The site on the DNA repair protein RadC, from an unclassified Clostridium, posed a mixed chemical problem. Its strands presented hydrophobic side chains and backbone hydrogen-bonding groups among charged and polar residues, so an antibody Fv had to cover nonpolar surface without stranding polar groups. The structures and binding outcomes described here were predicted computationally, not measured.

Target (possibly a single domain): MADLKLEKREIVKVIILNSQNVVIKTQTISYGATNSAIIDPKDIFSEAIKIGAPKIILVHNHPSGVSTPSKQDIDFTKKIEQASKIIGIQLLDHIVIGYNEFTSIKSYLLKKEGKEII

Starting Fv: VH: EVQLVESGGGLVQPGGSLRLSCVASGLTAKYYLDSWVRQAPGKGLEWVSAIFNPFNVIYYSDSVKGRFTISRDSSMNTLYLQMDSLRVEDTAVYFCARRDFGDRGFPPPQSKGSEYWGQGTLVTVSS VL: QSVVTQPPSVSAAPGQKVTISCSGGSFDDDGIFVSWYQQLPGTAPKLLIYDDSPRPSGIPDRFSGSKSGTSATLDITGLQTGDEADYYCGTYDIIIFIPVFGGGTKLTVL

Predicted complex (target, then binder):
Amino acid sequence: MADLKLEKREIVKVIILNSQNVVIKTQTISYGATNSAIIDPKDIFSEAIKIGAPKIILVHNHPSGVSTPSKQDIDFTKKIEQASKIIGIQLLDHIVIGYNEFTSIKSYLLKKEGKEII
Amino acid sequence: EVQLVESGGGLVQPGGSLRLSCVASGLTAKYYLDSWVRQAPGKGLEWVSAIFNPFNVIYYSDSVKGRFTISRDSSMNTLYLQMDSLRVEDTAVYFCARRDFGDRGFPPPQSKGSEYWGQGTLVTVSS
Amino acid sequence: QSVVTQPPSVSAAPGQKVTISCSGGSFDDDGIFVSWYQQLPGTAPKLLIYDDSPRPSGIPDRFSGSKSGTSATLDITGLQTGDEADYYCGTYDIIIFIPVFGGGTKLTVL
């Protein structure tokens, strides 16, 4: 039987941190569809709210192995940053994971747009 | 090219404290993970704690959570492990290790490999 | 205990090939990579293989790594008496950067 590989899919995780940046919990955000545009902000923050954590980091992979953020990744990050200000849970960064590389969206936007957005 | 040197090990009674240091020298990537890994006598490697730089995201294994504290100085050249409430099962050689990561604007050095280890410092917890 | 499993020992004669296995249920997940380490007696671990198969500079090509499904292997060809050591596989999740080690495999060169 030939090896039947499962299609790689984009996985989104939330790293939940205390005030000293110690990781308390990591939570995988599961999606039935592969479209990250459907991610509800409440699913991003719900566990951090439940445990009273002050900070999160958003992480996801690109199955392609290329860590360059897409326009959708950037738009999603800006949406979550705005929600984080209202909820009072700091979004420290959004990290895109590729093969043996990653991209900090915070750093990427600072270089590309010349200003700090998050 | 990165060199790591641990120090601060010694003999301590149960319930005591020690502070380990790891001094790094050489060229460093912008993104890297510093770790403490321990090896009890005759046993395998056990990951203890890590800090992801420069974001200062900190991880602890469940076996040390609440008792050990990882930190680094403002220069980012020295990694620390404060070990409190020490137990006999904490007896081990403690290594520091650094793994480089890249992003497209700040790739790691390609010719050096991606991970460096110190030679270890012995901690003995015994009454 | 780690969910990463290695045989406790392997042996082979000088000049032969040996294969050291490493298995973990998460190895076929996206973002999980396998590294291999050599630990000579009385020394620190040395990285042999990272990210499933690449070798750091200075590691000879008689050391090779691969990963398929939930299994990873380290192959050592042209065995030398100096290869007698403990060998560890280690994994990390590139999403959360936490390493996990296998229990180690003692290689005896007979």
């Amino acid at each position: 039987m030939a090896d039947l590989k499962l299609e790689k899919r984009e996985i989104v995780k939330v790293i939940i941190l205390n005030s000293q940046n110690v990781v308390i919990k990591t939570q995988t955000i599961s999606y039935g569809a592969t479209n990250s545009a459907i991610i509800d902000p409440k699913d991003i923050f719900s566990e951090a709210i439940k445990i009273g954590a002050p900070k999160i980091i958003l992480v996801h992979n690109h199955p392609s192995g290329v860590s360059t953020p897409s326009k959708q990744d950037i738009d999603f990050t800006k949406k979550i940053e705005q929600a984080s200000k209202i909820i009072g849970i700091q979004l420290l960064d959004h990290i895109v994971i590729g093969y043996n590389e990653f991209t900090s969206i915070k750093s990427y936007l600072l270089k590309k747009e010349g200003k700090e957005i998050i | 090219e990165v060199q790591l040197v641990e120090s601060g090990g010694g003999l301590v009674q149960p319930g005591g404290s020690l502070r380990l240091s790891c001094v790094a020298s050489g060229l460093t990537a912008k993104y890297y993970l510093d770790s403490w890994v321990r090896q009890a006598p005759g046993k395998g490697l056990e990951w203890v704690s890590a800090i992801f730089n420069p974001f200062n995201v900190i991880y602890y294994s469940d076996s040390v959570k609440g008792r050990f504290t990882i930190s680094r100085d403002s220069s980012m050249n020295t990694l620390y492990l404060q070990m409190d409430s020490l137990r006999v099962e904490d007896t081990a050689v403690y290594f520091c290790a650094r793994r480089d990561f890249g992003d497209r604007g700040f790739p790691p050095p390609q010719s050096k490999g991606s991970e460096y280890w110190g030679q270890g410092t012995l901690v003995t917890v015994s009454s | 205990q780690s969910v990463v499993t290695q045989p406790p020992s392997v042996s082979a004669a000088p000049g032969q090939k040996v294969t050291i296995s490493c298995s973990g249920g998460s190895f076929d997940d996206d973002g999980i990579f396998v590294s291999w380490y050599q630990q000579l007696p009385g020394t620190a671990p040395k990285l042999l293989i990272y990210d499933d198969s690449p070798r750091p500079s200075g590691i000879p090509d008689r050391f090779s790594g691969s990963k398929s499904g939930t299994s990873a292997t380290l192959d050592i060809t042209g065995l030398q008496t100096g290869d007698e050591a403990d060998y560890y596989c280690g994994t990390y999740d590139i999403i959360i950067f936490i390493p996990v080690f296998g229990g180690g495999t003692k290689l005896t060169v007979l």

H: and L: mark the binder's heavy and light chains, each numbered sequentially, and unprefixed residues belong to the target. Each variant was built on, and compared with, the parent, meaning the best design up to that point.

## Variant 1

H:p.Phe52Leu/H:p.Gly102Pro altered two contacts with Phe102. In CDR-H2, H:Phe52 had packed against it, and in CDR-H3, H:Gly102 had hydrogen-bonded to it backbone to backbone. The variant was dropped, with weaker predicted binding. The leucine only grazed Phe102, and the proline rested on Asn100 and Glu101 without the hydrogen bond. Proline's rigidity and missing amide hydrogen may have prevented backbone pairing, although this variant could not separate the swaps.

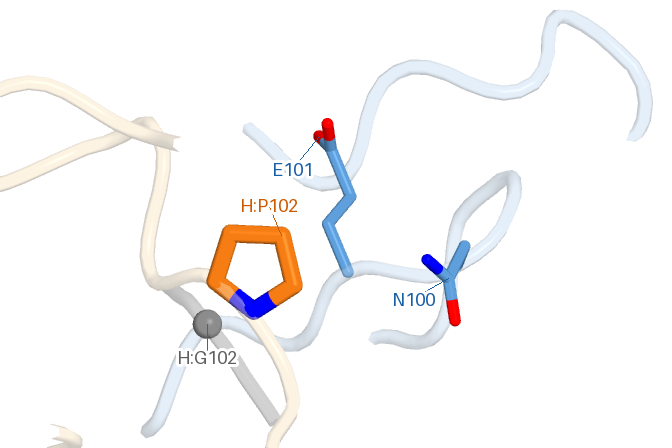
H:p.Gly102Pro near Asn100 and Glu101, with the old side chain gray, the new one orange and target residues blue. In every panel, a dashed line is a polar contact in that particular model; a bond that most other predictions lack is treated as absent in the text.

## Variant 2

H:p.Phe106Pro/L:p.Ile96Thr replaced a CDR-H3 ring lying against Lys111 and a CDR-L3 side chain lying against Thr26. Predicted affinity decreased. Neither new residue held a steady contact, and packing gained elsewhere, at Asn100 and Asn61, apparently did not compensate.

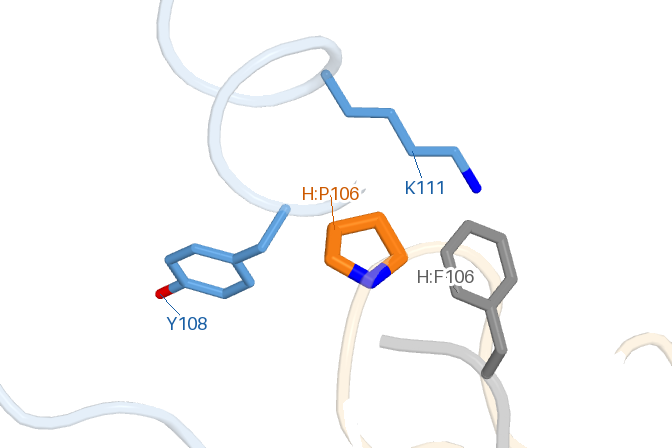
H:p.Phe106Pro with Tyr108 and Lys111, the old binder overlaid on the new pose.

## Variant 3

H:p.Phe101Gly removed a CDR-H3 ring that had packed against Phe102. Its computed effect on binding was unfavorable. Glycine made no lasting contact and the pose shifted, suggesting that a large side chain here helped seat the Fv.

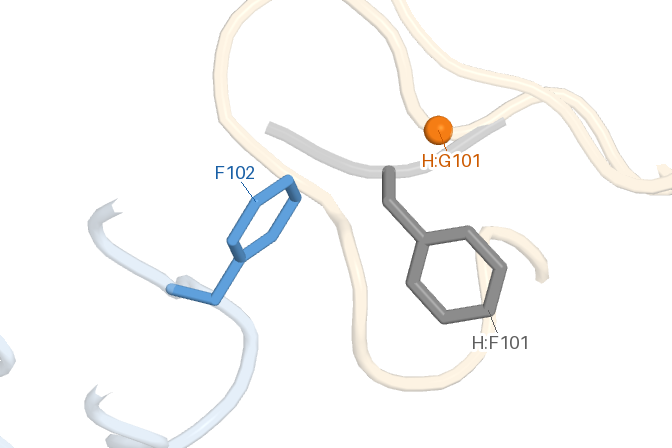
H:p.Phe101Gly beside Phe102.

## Variant 4

H:p.Phe52Met/L:p.Ile94Met put methionines at positions that had touched Phe102 and, from CDR-L3, Ile97. Engagement was predicted to be impaired. H:Met52 still met Phe102, but L:Met94 left Ile97 for Glu7 and Asn61. Trading a hydrophobic partner for polar ones may have been costly, though neither swap was tested alone.

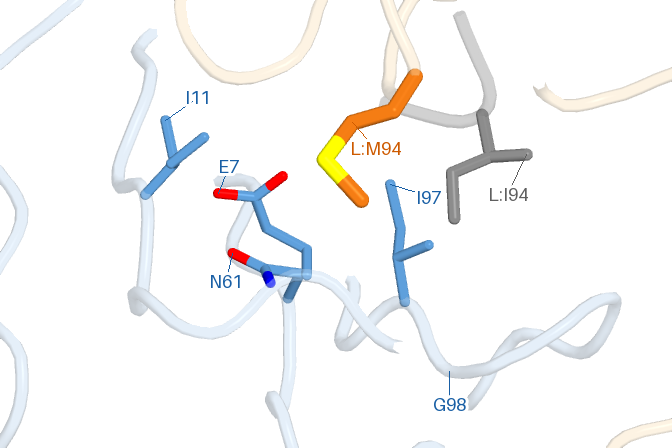
L:p.Ile94Met among Glu7, Ile11, Asn61, Ile97 and Gly98.

## Variant 5

H:p.Phe52Leu alone replaced the CDR-H2 ring against Phe102. The variant was predicted to bind better and became the parent. Leucine kept that contact and H:Phe101 gained Asn100, while L:Asp30 lost its packing on Lys8 and its hydrogen bond to the Arg9 backbone. The smaller side chain may have let neighboring loops settle closer. The result also implicated the proline in variant 1.

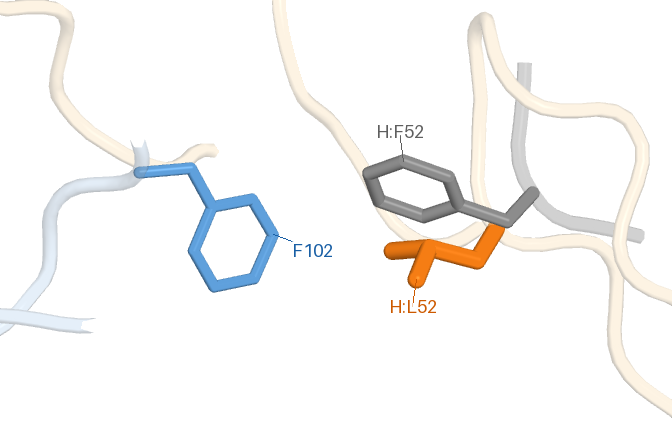
H:p.Phe52Leu beside Phe102.

## Variant 6

H:p.Ser111Gly/L:p.Ile95Leu changed a CDR-H3 serine with no steady contact and a CDR-L3 isoleucine nestled among Ile11, Lys13, Val59 and Ile97. Predicted affinity increased, and both swaps were carried forward. Leucine retained those partners and also reached His60 and Asn61. Glycine made no contact, but elsewhere in its loop H:Arg104 exchanged a salt bridge with Glu101 for packing on Tyr108, and the H:Gly105 backbone hydrogen-bonded to Glu101. Better pocket filling, a freer loop or both could have been responsible.

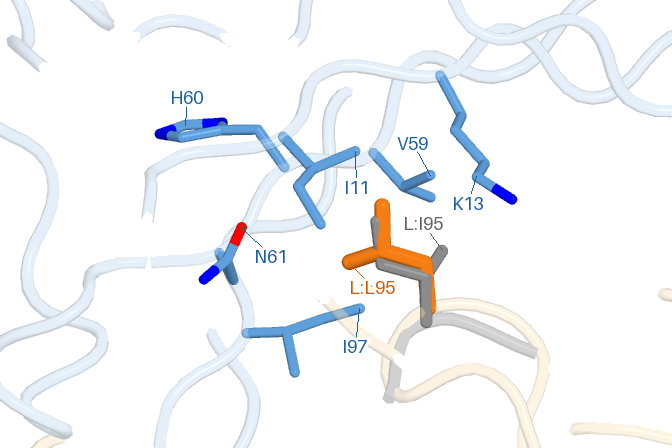
L:p.Ile95Leu among Ile11, Lys13, Val59, His60, Asn61 and Ile97.

## Variant 7

L:p.Leu95Phe enlarged the residue occupying that pocket between Ile11, Val59 and Ile97. The computed effect was essentially null, and the parent stood. Phenylalanine touched the same residues, so the pocket seemed to admit a ring without rewarding it.

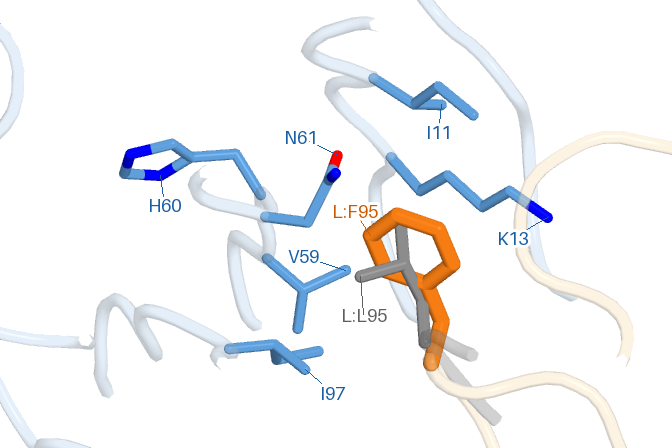
L:p.Leu95Phe among Ile11, Lys13, Val59, His60, Asn61 and Ile97.

## Variant 8

H:p.Tyr31Trp/L:p.Leu95Val changed the same pocket residue together with a CDR-H1 tyrosine, which had packed on Phe102 and Ser104 and hydrogen-bonded to the latter's backbone. Engagement was predicted to be severely impaired. Valine reached only Val59, tryptophan added packing on the target's Ile95 but lost the hydrogen bond, and the pose shifted. An underfilled pocket and the missing hydroxyl were both plausible causes.

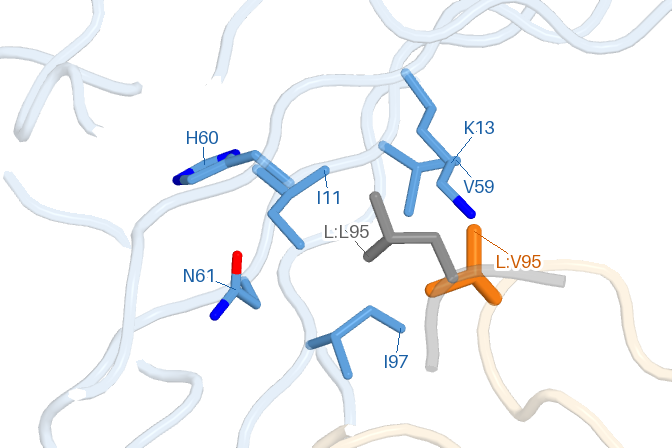
L:p.Leu95Val among Ile11, Lys13, Val59, His60, Asn61 and Ile97.

## Variant 9

H:p.Gly113Leu added a side chain where CDR-H3 had only brushed Asn100. Predicted binding was weaker, and the variant was dropped. Leucine packed on Asn100, while H:Arg104 returned from Tyr108 to its Glu101 salt bridge and H:Gly105 lost its hydrogen bond. The loop's arrangement probably depended on glycine's small size or flexibility.

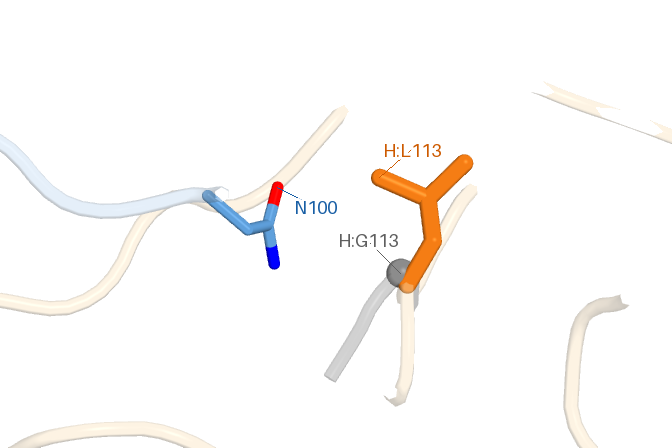
H:p.Gly113Leu beside Asn100.

## Variant 10

H:p.Phe101Trp enlarged the ring lying against Asn100 and Phe102. Predicted affinity was maintained, and the parent was retained. Tryptophan kept both contacts and added Glu101. Taken with variant 3, this suggested that bulk mattered here but that phenylalanine supplied enough.

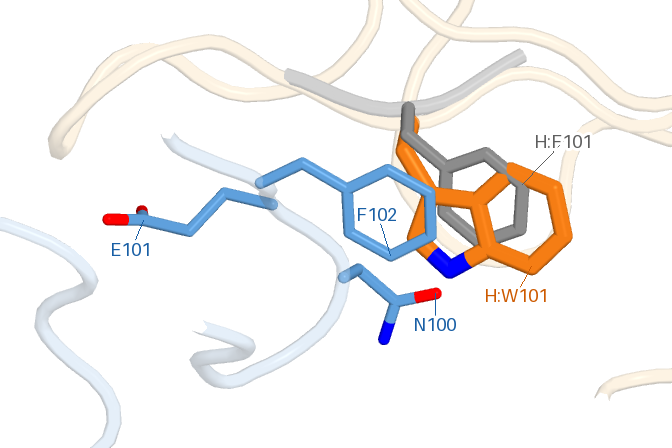
H:p.Phe101Trp with Asn100, Glu101 and Phe102.

## Variant 11

H:p.Phe55Trp replaced a CDR-H2 ring spanning the target's Asp93, Ile95, Phe102 and Ser104. The computed effect was about neutral, so the swap was not kept. Tryptophan exchanged Ser104 for Ile57 and hydrogen-bonded to Asp93 and, through its backbone, to Asn21. H:Asn56 lost its own bond to Asn21 and H:Leu52 left Phe102, so gains and losses may have cancelled.

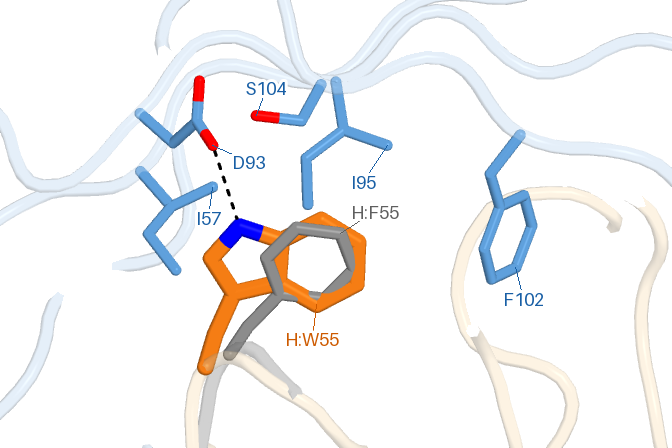
H:p.Phe55Trp among the target's Ile57, Asp93, Ile95, Phe102 and Ser104.

## Variant 12

L:p.Phe97Leu reduced a CDR-L3 side chain that had touched Ile97 and Phe102. Engagement was expected to be preserved, and the parent stayed. Leucine held Phe102 while L:Ile94 took up Ile97, which apparently kept the hydrophobic patch covered.

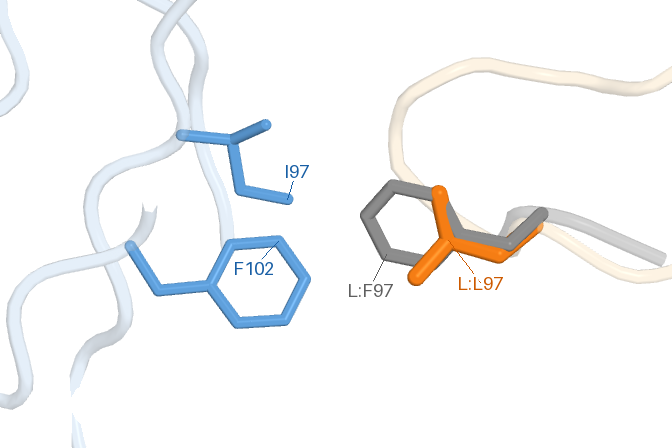
L:p.Phe97Leu with Ile97 and Phe102.

## Variant 13

L:p.Ile96Val shortened the side chain resting on Thr26. Predicted binding showed no clear gain or loss, leaving the parent in place. Valine scarcely reached Thr26, suggesting that close packing there contributed little.

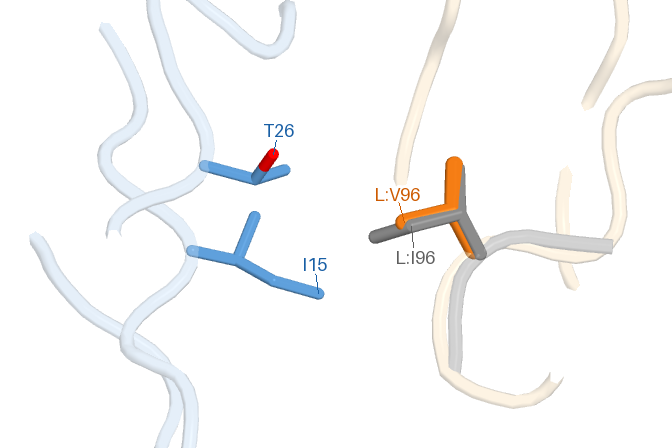
L:p.Ile96Val near Ile15 and Thr26.

## Variant 14

H:p.Tyr31Leu/L:p.Phe97Leu replaced the tyrosine that had engaged Phe102 and Ser104 and the ring that had touched Ile97 and Phe102. Predicted affinity decreased. H:Leu31 kept only Phe102, and L:Leu97 had no steady partner. Because the light-chain swap alone had been neutral, the likely cause was loss of the tyrosine and its hydrogen bond, by itself or in combination.

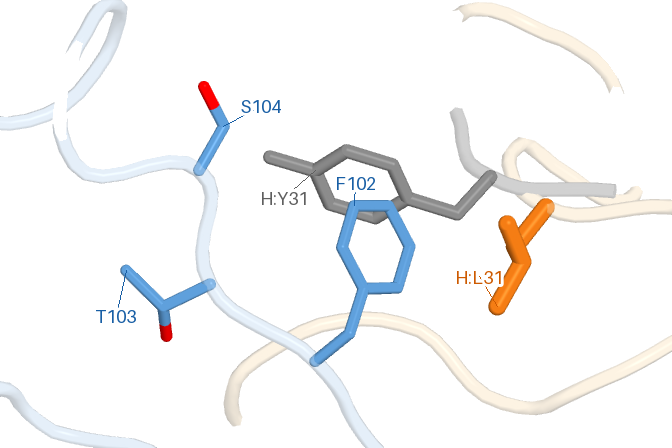
H:p.Tyr31Leu with Phe102, Thr103 and Ser104.

## Variant 15

L:p.Pro54Lys/L:p.Ile96Thr changed a CDR-L2 proline without steady contacts and the isoleucine against Thr26. The computed effect was unfavorable. Lysine just brushed Tyr99, and threonine again lost Thr26. Since valine had been tolerated with little contact, threonine's polarity or the loss of proline's rigidity may have mattered, but the contacts did not settle the question.

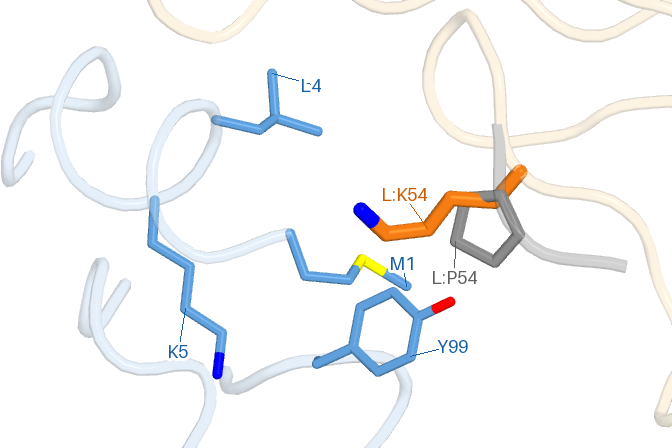
L:p.Pro54Lys near Met1, Leu4, Lys5 and Tyr99.

## Variant 16

L:p.Ser53Thr added a methyl group to a CDR-L2 residue that had only skimmed Asp3. Engagement was predicted to be preserved, and the swap was not adopted. Threonine lay in glancing contact with Asp3 and Leu4, probably too peripheral to matter.

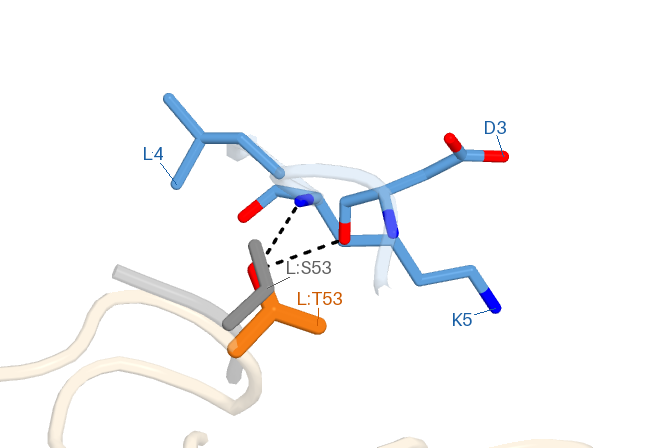
L:p.Ser53Thr near Asp3, Leu4 and Lys5.

## Final design

Variant 6 was the best design overall, carrying H:p.Phe52Leu/H:p.Ser111Gly/L:p.Ile95Leu. It was predicted to bind far better than the starting Fv, and its interface was modelled with confidence.

Final Fv: VH: EVQLVESGGGLVQPGGSLRLSCVASGLTAKYYLDSWVRQAPGKGLEWVSAILNPFNVIYYSDSVKGRFTISRDSSMNTLYLQMDSLRVEDTAVYFCARRDFGDRGFPPPQGKGSEYWGQGTLVTVSS VL: QSVVTQPPSVSAAPGQKVTISCSGGSFDDDGIFVSWYQQLPGTAPKLLIYDDSPRPSGIPDRFSGSKSGTSATLDITGLQTGDEADYYCGTYDILIFIPVFGGGTKLTVL

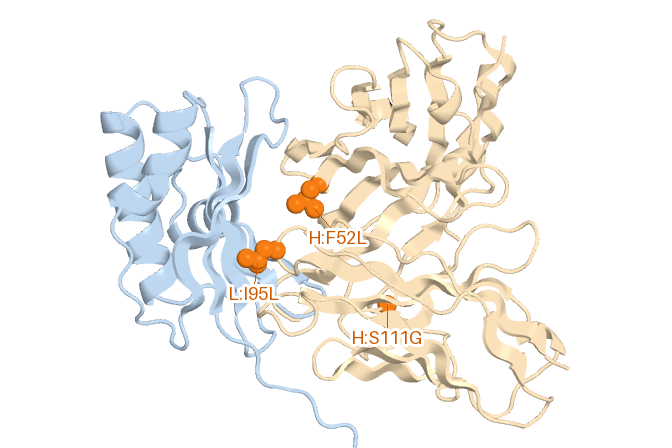
The final complex, with the target pale blue, the binder pale orange and side chains differing from the start shown as orange spheres.

## What the predictions favored

The interface centered on Phe102, which was surrounded by H:Tyr31, H:Leu52, H:Phe55, H:Phe101 and L:Phe97. The predictions favored leucine over phenylalanine at H:52, either phenylalanine or tryptophan at H:55 and H:101, and tyrosine at H:31, where it could hydrogen-bond to the Ser104 backbone. L:97 accepted leucine while that tyrosine remained. The pocket between Ile11, Val59 and Ile97 suited leucine or phenylalanine at L:95.

Backbone pairing held H:Gly102 to Asn100 and Phe102, and H:Ile58 to Asn21 and Val23, while L:Asp93 formed a salt bridge with Lys13. The latter two binder positions were never varied. Glycine was favored at H:102 and H:113, and its presence at H:111 accompanied a predicted gain.

The predictions argued against glycine at H:101, leucine at H:113 and proline at H:102. Valine at L:95, threonine at L:96 and replacements for H:Tyr31 also warranted caution, although each appeared only alongside another swap. Additional contacts alone did not ensure better predicted binding, and the swaps that were kept left side chains the same size or smaller.